The target is a Tat pathway signal sequence domain protein from Fodinicurvata.

Target sequence: MKRNKLLAMALSGLVTGGLAMSAAAQDDMEEAAPAEGVTLELNKLEQVDQTCRAYMLFKNDSGSDFDQFRLDLVLFDAEGVISRRIAIEAAPLETGRSTVKFFDFSEQQCADIDRMLVNGVSPCADASGEREDCADILELANRTEVEFYQ

Starting binder: QIIFEEDDGLIRLNVKNLTDDEMVATLRVQYEDEDYPIIAATKILLPGEEKALPYYYDDDSDERIYVYIEILYKGNSYMFPFENIKAQ

Folding the sequences together gives this model.
């Protein structure tokens, strides 16, 4: 039988030392780190006669007020073929606020949209001028059956 | 009623709903050299409401732009270029 168990007890003492610092384990549970970008949620597509109305929720946590934030959108049909390219202007976007904006795609059946690609964000500008990083700070969310991605 | 204003890279359309029913106004922009439209803003206007539809553009560019407003009212769609419009 091995008598080396005594060395393990010394290490057990160090465990107690941490360990009111169990704050470290609680830090692993701190998952709601503040976002520092712009979240765009595709919330609803509503068919209004011959127009598909897209409801988009913008949450701007970037610290900047945007005067331009143009999204280059590409729409795909159910066969995976590009059906439309259309831009939407999300600005003005005020930092620290959530805003619902509506965009009407004329002559569009919502049911004919299979996927919606955010192909880029340009132009993008705040009070300091043009920015080149807006696609990098954009986070997408989706509550619809349409695939929404960048 | 639609009042069009332009000032150094800002287009602003002010739309007032003078009717007893809801209307939806969409500001559409088309650059001459691009083959896709820009939806600059869509606003829902309840009776008596007035809202602005702004669009910022680069006034240093020599690219021509065409500006339209689309009004959806009682199931019908109306498209107007650069005009003052009074809703019924």
């Amino acid at each position: 039988m091995k008598r080396n168990k005594l060395l393990a007890m010394a290490l057990s003492g160090l465990v107690t030392g941490g360990l009111a610092m169990s704050a470290a384990a609680q830090d692993d549970m701190e998952e709601a780190a503040p976002a520092e970008g712009v979240t765009l949620e595709l919330n609803k597509l509503e068919q209004v006669d011959q127009t598909c109305r897209a409801y988009m929720l913008f949450k701007n946590d970037s610290g900047s007020d945007f005067d331009q934030f143009r999204l280059d959108l590409v729409l795909f049909d159910a066969e995976g073929v590009i059906s439309r390219r259309i831009a939407i202007e999300a600005a003005p976007l005020e930092t620290g606020r959530s805003t619902v904006k509506f965009f009407d795609f004329s002559e569009q059946q919502c049911a004919d949209i299979d996927r919606m690609l955010v192909n880029g964000v340009s132009p993008c500008a705040d009070a300091s001028g043009e920015r080149e990083d807006c696609a990098d700070i954009l986070e997408l969310a989706n509550r619809t059956e349409v695939e929404f991605y960048q | 009623q639609i009042i069009f204003e332009e000032d150094d890279g800002l287009i602003r359309l002010n739309v007032k709903n003078l009717t007893d029913d809801e209307m939806v106004a969409t500001l559409r922009v088309q650059y001459e050299d691009e083959d896709y439209p820009i939806i600059a803003a869509t606003k829902i206007l309840l009776p008596g409401e007035e809202k602005a539809l702004p669009y910022y553009y680069d006034d240093d560019s020599d690219e021509r732009i065409y500006v339209y407003i689309e009004i959806l009212y009682k199931g019908n769609s109306y498209m107007f270029p650069f005009e003052n419009i009074k809703a019924q």

The structures and binding effects described here, however plausible, are computed predictions rather than measurements.

## Trial 1: T42F/Y56T

The pair T42F/Y56T is predicted to diminish binding. In the starting binder, loop residue Thr42 hydrogen-bonds to the backbone of target Phe102 and Asp104, while strand residue Tyr56 lies against target Gln68. The variant cannot be placed reliably on the target. Phenylalanine adds bulk and removes a hydroxyl, but either change could be responsible.

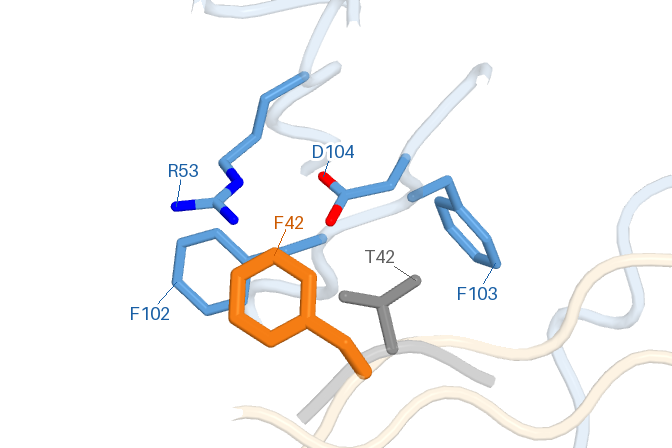
T42F near target Arg53, Phe102, Phe103 and Asp104, with the old side chain gray, the new one orange and target residues blue. These views use one predicted model apiece and draw its polar contacts as dashes; the text follows the consensus of the predictions, so the two can differ.

## Trial 2: T26R

T26R is expected to hurt binding severely. Thr26, on a binder strand, only grazes target Asp104. Arginine might seem a natural partner for that acid, yet no dependable complex emerges, perhaps because the long side chain has too little room.

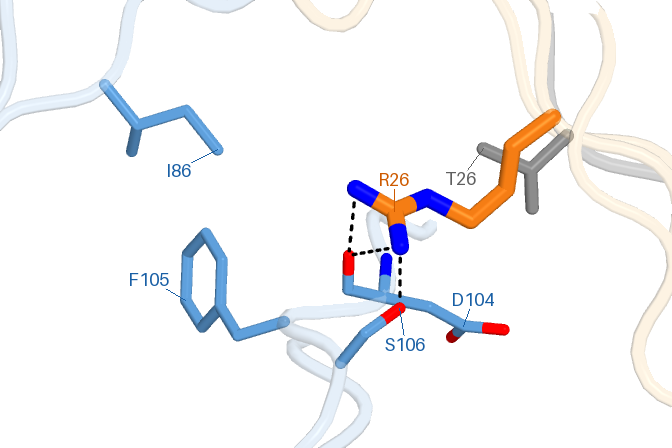
T26R with target Ile86, Asp104, Phe105 and Ser106.

## Trial 3: Y56R

Y56R is predicted to boost binding and is carried forward. Binder Tyr56 rests against target Gln68 and hydrogen-bonds to it through the backbone, whereas arginine makes only light contact in this model. The contacts do not explain the gain, though a more polar side chain may suit the surroundings of target Asp67 and Gln68.

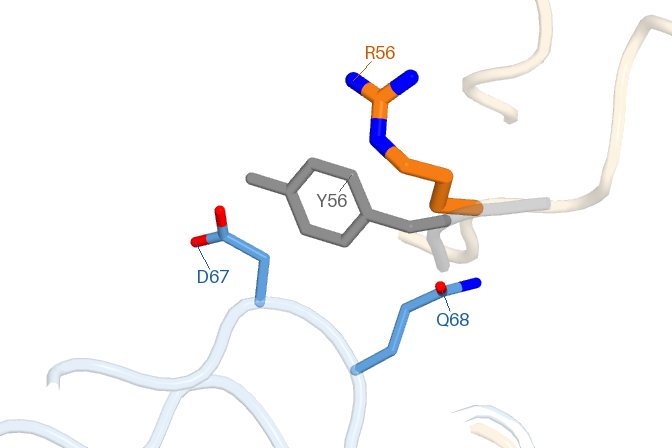
Y56R beside target Asp67 and Gln68.

## Trial 4: Y36F/T42S

Together, Y36F/T42S are expected to help, and both join the best design so far. In the binder's loop, Phe36 covers target Arg85, Ile86 and Ala87 just as tyrosine does. Ser42 keeps threonine's contacts with target Phe102 and Asp104 and adds a backbone-to-backbone hydrogen bond with Phe102.

Nearby, binder Ala41 now meets target Lys101 and Phe103, Val24 moves from target Arg53 to Phe102, and Arg28 loses a hydrogen bond to target Asp104. Shedding threonine's methyl may let the loop settle closer, though this trial alone cannot separate the two changes.

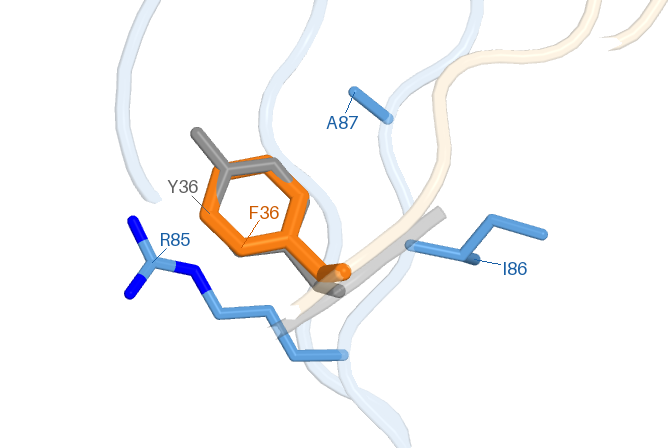
Y36F alongside target Arg85, Ile86 and Ala87.

## Trial 5: Y55A

With Y55A, binding is predicted to diminish. Tyr55 reaches from a binder strand to target Glu89, and alanine makes no lasting contact. Binder Phe36 and Pro37 also lose touch with target Ile86, and Ile39 with target Phe103, suggesting that the ring helps support the neighboring loop.

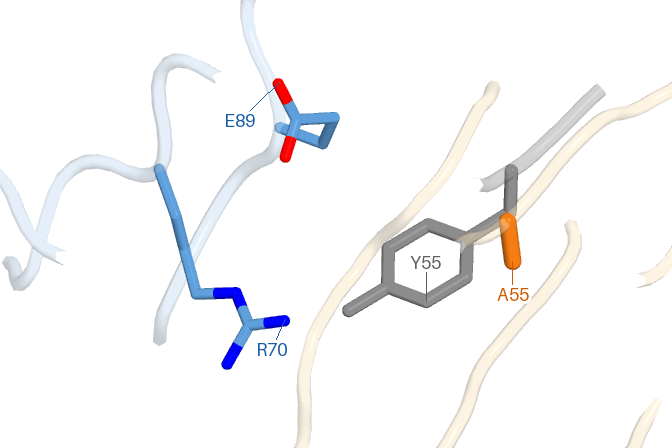
Y55A with target Arg70 and Glu89.

## Trial 6: F36V

F36V is expected to leave binding about the same, so Phe36 stays. Valine touches the same target residues, Arg85, Ile86 and Ala87, implying that a ring is optional. Elsewhere, binder Arg56 gains a salt bridge with target Asp67, while Ser42 loses its hydrogen bond to target Asp104.

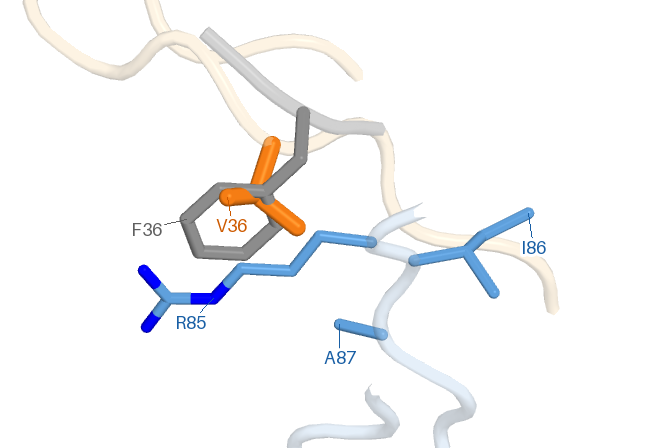
F36V next to target Arg85, Ile86 and Ala87.

## Trial 7: S42N/G75K

S42N/G75K is predicted to diminish binding sharply. Binder Ser42 bonds to the backbone of target Phe102 and Asp104, while Gly75, in another loop, brushes target Asp49. The variant finds no convincing position on the target. Asparagine may crowd a close fit, or losing glycine may strain its loop; the effects cannot be told apart.

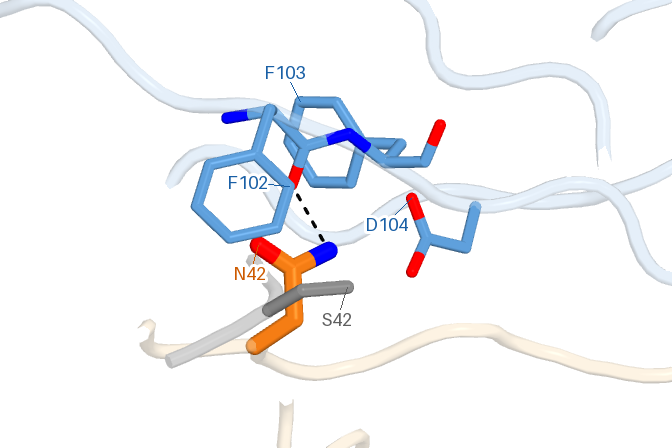
S42N near target Phe102, Phe103 and Asp104.

## Trial 8: R56H

No real change in binding is predicted for R56H, and arginine is retained. In the best design so far, Arg56 leans on target Gln68 and has a backbone hydrogen bond to it. Histidine keeps just the bond, and binder Phe36 slips off target Ile86. Since histidine is mostly neutral, a full positive charge seems unnecessary here.

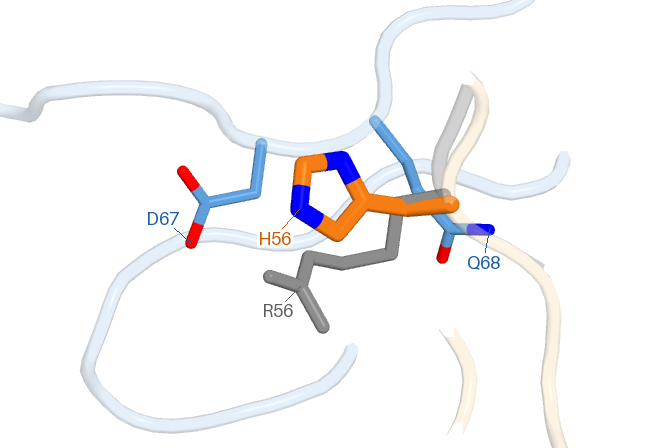
R56H beside target Asp67 and Gln68.

## Trial 9: F36L

F36L is expected to neither help nor hurt, and is set aside. Leucine, like valine, preserves the contacts with target Arg85, Ile86 and Ala87. Binder Arg28 gains a hydrogen bond to target Ser106, while Pro37 loses contact with target Ile86 and Ser42 its bond to target Asp104.

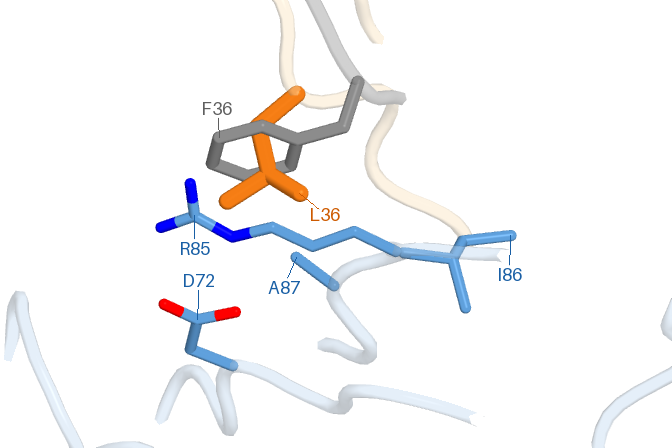
F36L with target Asp72, Arg85, Ile86 and Ala87.

## Trial 10: A40V

A40V is expected to hurt binding. At this binder loop position, alanine and valine both only skim target Glu89 and Phe103. With valine, however, the binder shifts, and its Phe36, Pro37 and Ile39 all part from target Ile86. A branched side chain may disturb how the loop sits.

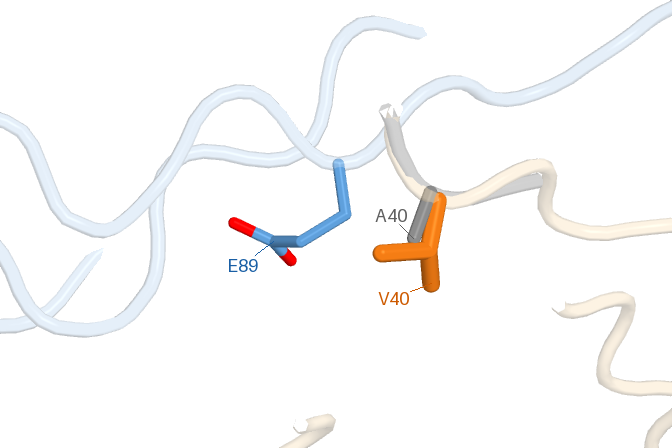
A40V near target Glu89, with the earlier binder laid onto the new pose.

## Trial 11: P54L

Predicted binding holds steady with P54L, which is not adopted. Neither proline nor leucine at this binder strand position touches the target consistently, which probably explains the tolerance. The only contact lost is between binder Phe36 and target Ile86.

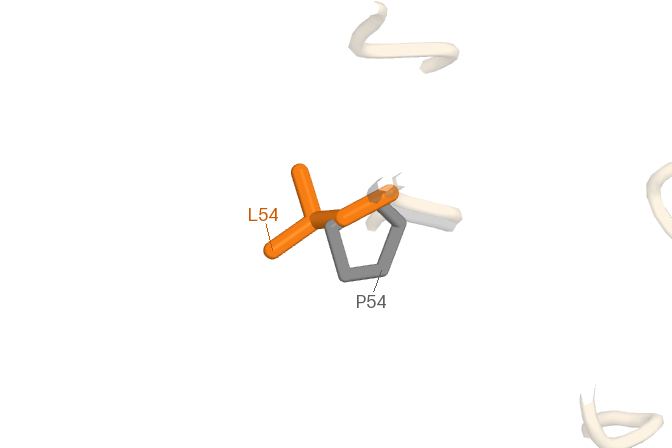
P54L, with no target residue close enough to be drawn.

## Trial 12: F36Y

Restoring tyrosine through F36Y is predicted to make little difference, and Phe36 remains. Both rings lie against target Arg85, Ile86 and Ala87. This reversal is informative: if the hydroxyl hardly matters, the gain in trial 4 most likely comes from T42S.

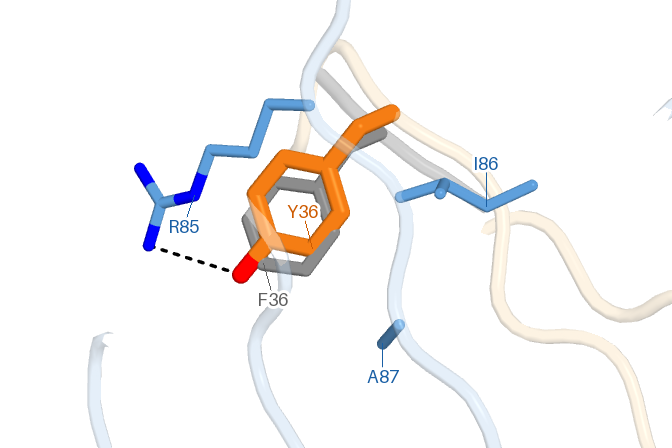
F36Y alongside target Arg85, Ile86 and Ala87.

## Trial 13: I39Y

I39Y is expected to hurt binding greatly. Binder Ile39 nestles among target Ile86, Ile88, Phe103 and Phe105, while its backbone hydrogen-bonds to that of target Ala87 and Glu89. With tyrosine, the modelled arrangement becomes uncertain. A long ring with a polar tip probably cannot fit this hydrophobic site while keeping the backbones paired.

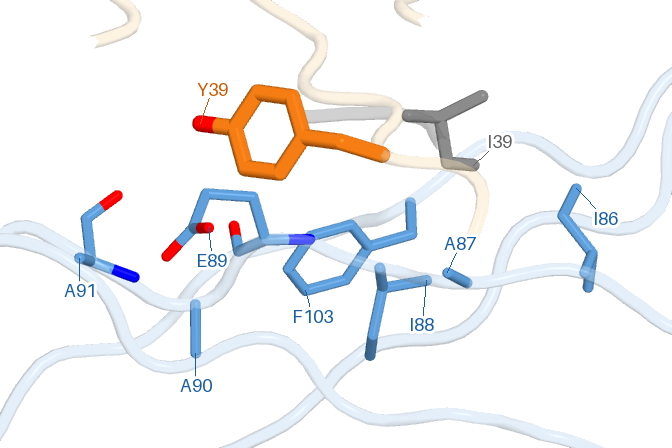
I39Y, laid onto the earlier design's pose, among target Ile86, Ala87, Ile88, Glu89, Ala90, Ala91 and Phe103.

## Trial 14: I38T

I38T is predicted to boost binding substantially and becomes part of the best design so far. Ile38, in the binder's loop, sits against target Arg70 and Ala87. Threonine keeps both contacts and adds a hydrogen bond to Arg70. It shares isoleucine's branched shape but offers the arginine a polar partner, a likely source of the gain. The improvement comes despite binder Arg28 now lying near the similarly charged target Arg84.

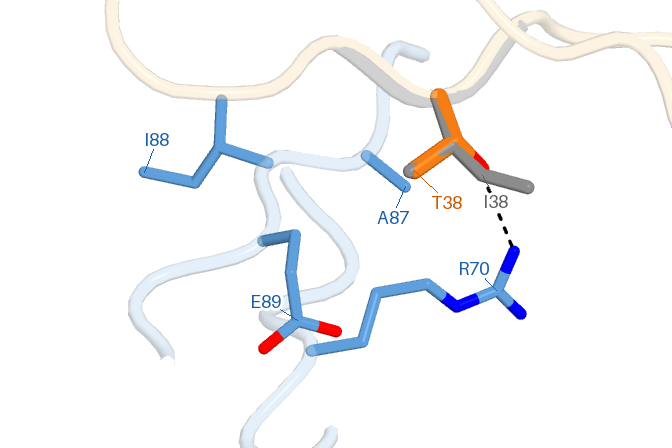
I38T with target Arg70, Ala87, Ile88 and Glu89.

## Trial 15: A40V

Tried with Thr38 in place, A40V is again predicted to diminish binding. Binder Val40 makes the same faint contacts as alanine with target Glu89 and Phe103, and this time no others are lost. The contacts leave the penalty unexplained, but its recurrence suggests a preference for the smaller residue.

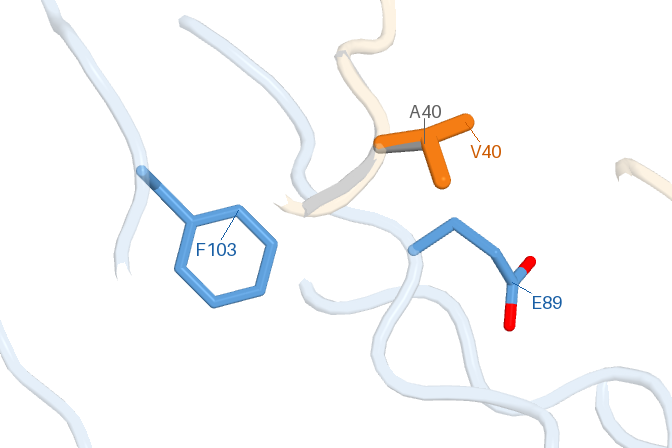
A40V near target Glu89 and Phe103.

## Trial 16: A40V/R56F

The combination A40V/R56F is expected to hurt binding badly. Binder Val40 still only skims target Glu89 and Phe103. Phe56 gives up arginine's close contact and backbone hydrogen bond with target Gln68, merely brushing that residue and Asp67. Binder Ile39 loses contact with target Ile88, and Arg28 moves away from target Arg84. The setback exceeds that of A40V alone, suggesting that phenylalanine is a poor match for this polar spot.

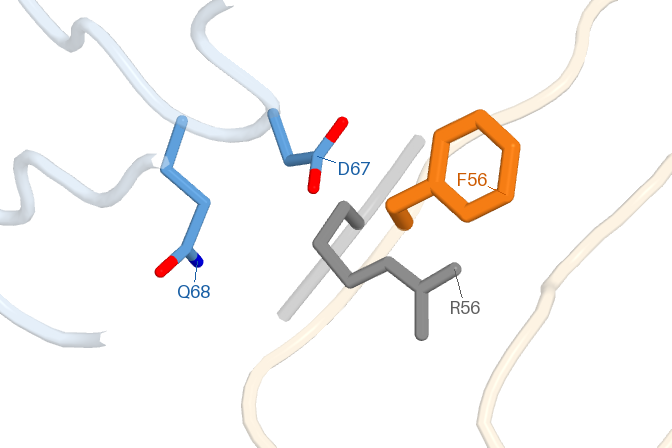
R56F beside target Asp67 and Gln68.

## What this target wants

The best design overall comes from trial 14 and carries Y36F/I38T/T42S/Y56R. It is predicted to bind far better than the starting design, with a confidently modelled interface.

Final binder: QIIFEEDDGLIRLNVKNLTDDEMVATLRVQYEDEDFPTIAASKILLPGEEKALPYRYDDDSDERIYVYIEILYKGNSYMFPFENIKAQ

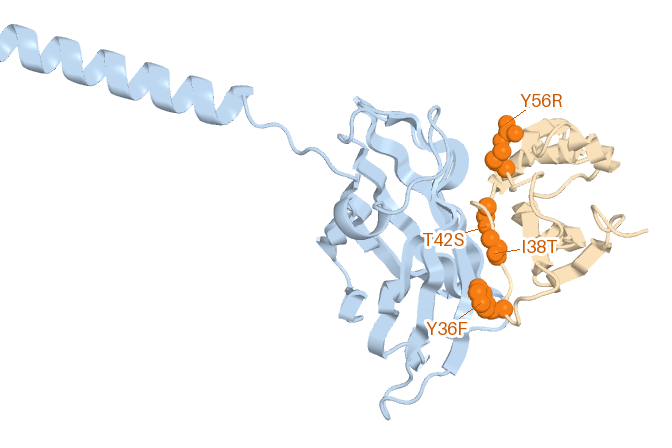
The final complex, with the target pale blue, the binder pale orange and side chains that differ from the start as orange spheres.

The predictions favor a binder whose loop, from position 36 to 42, pairs its backbone with the target's strands: Pro37 with target Ala87, Ile39 with Ala87 and Glu89, and Ser42 with Phe102. Along this loop, they favor isoleucine at 39 for the hydrophobic site formed by target Ile86, Ile88, Phe103 and Phe105, threonine at 38 to hydrogen-bond with target Arg70, and small residues, alanine at 40 and serine at 42. Position 36 accepts phenylalanine, tyrosine, leucine or valine.

Outside the loop, the models prefer tyrosine at binder position 55, against target Glu89, and arginine or histidine at 56, beside target Gln68. Further contacts, not tested directly, come from binder Val24 and Ile44 on target Phe102, a salt bridge from Glu34 to target Arg70, and a hydrogen bond from Glu70 to target Ser106.

The predictions argue against tyrosine at 39, valine at 40, arginine at 26 and alanine at 55, and against phenylalanine or tyrosine at 56. Larger residues at 42 are also suspect, although they appear only alongside other changes.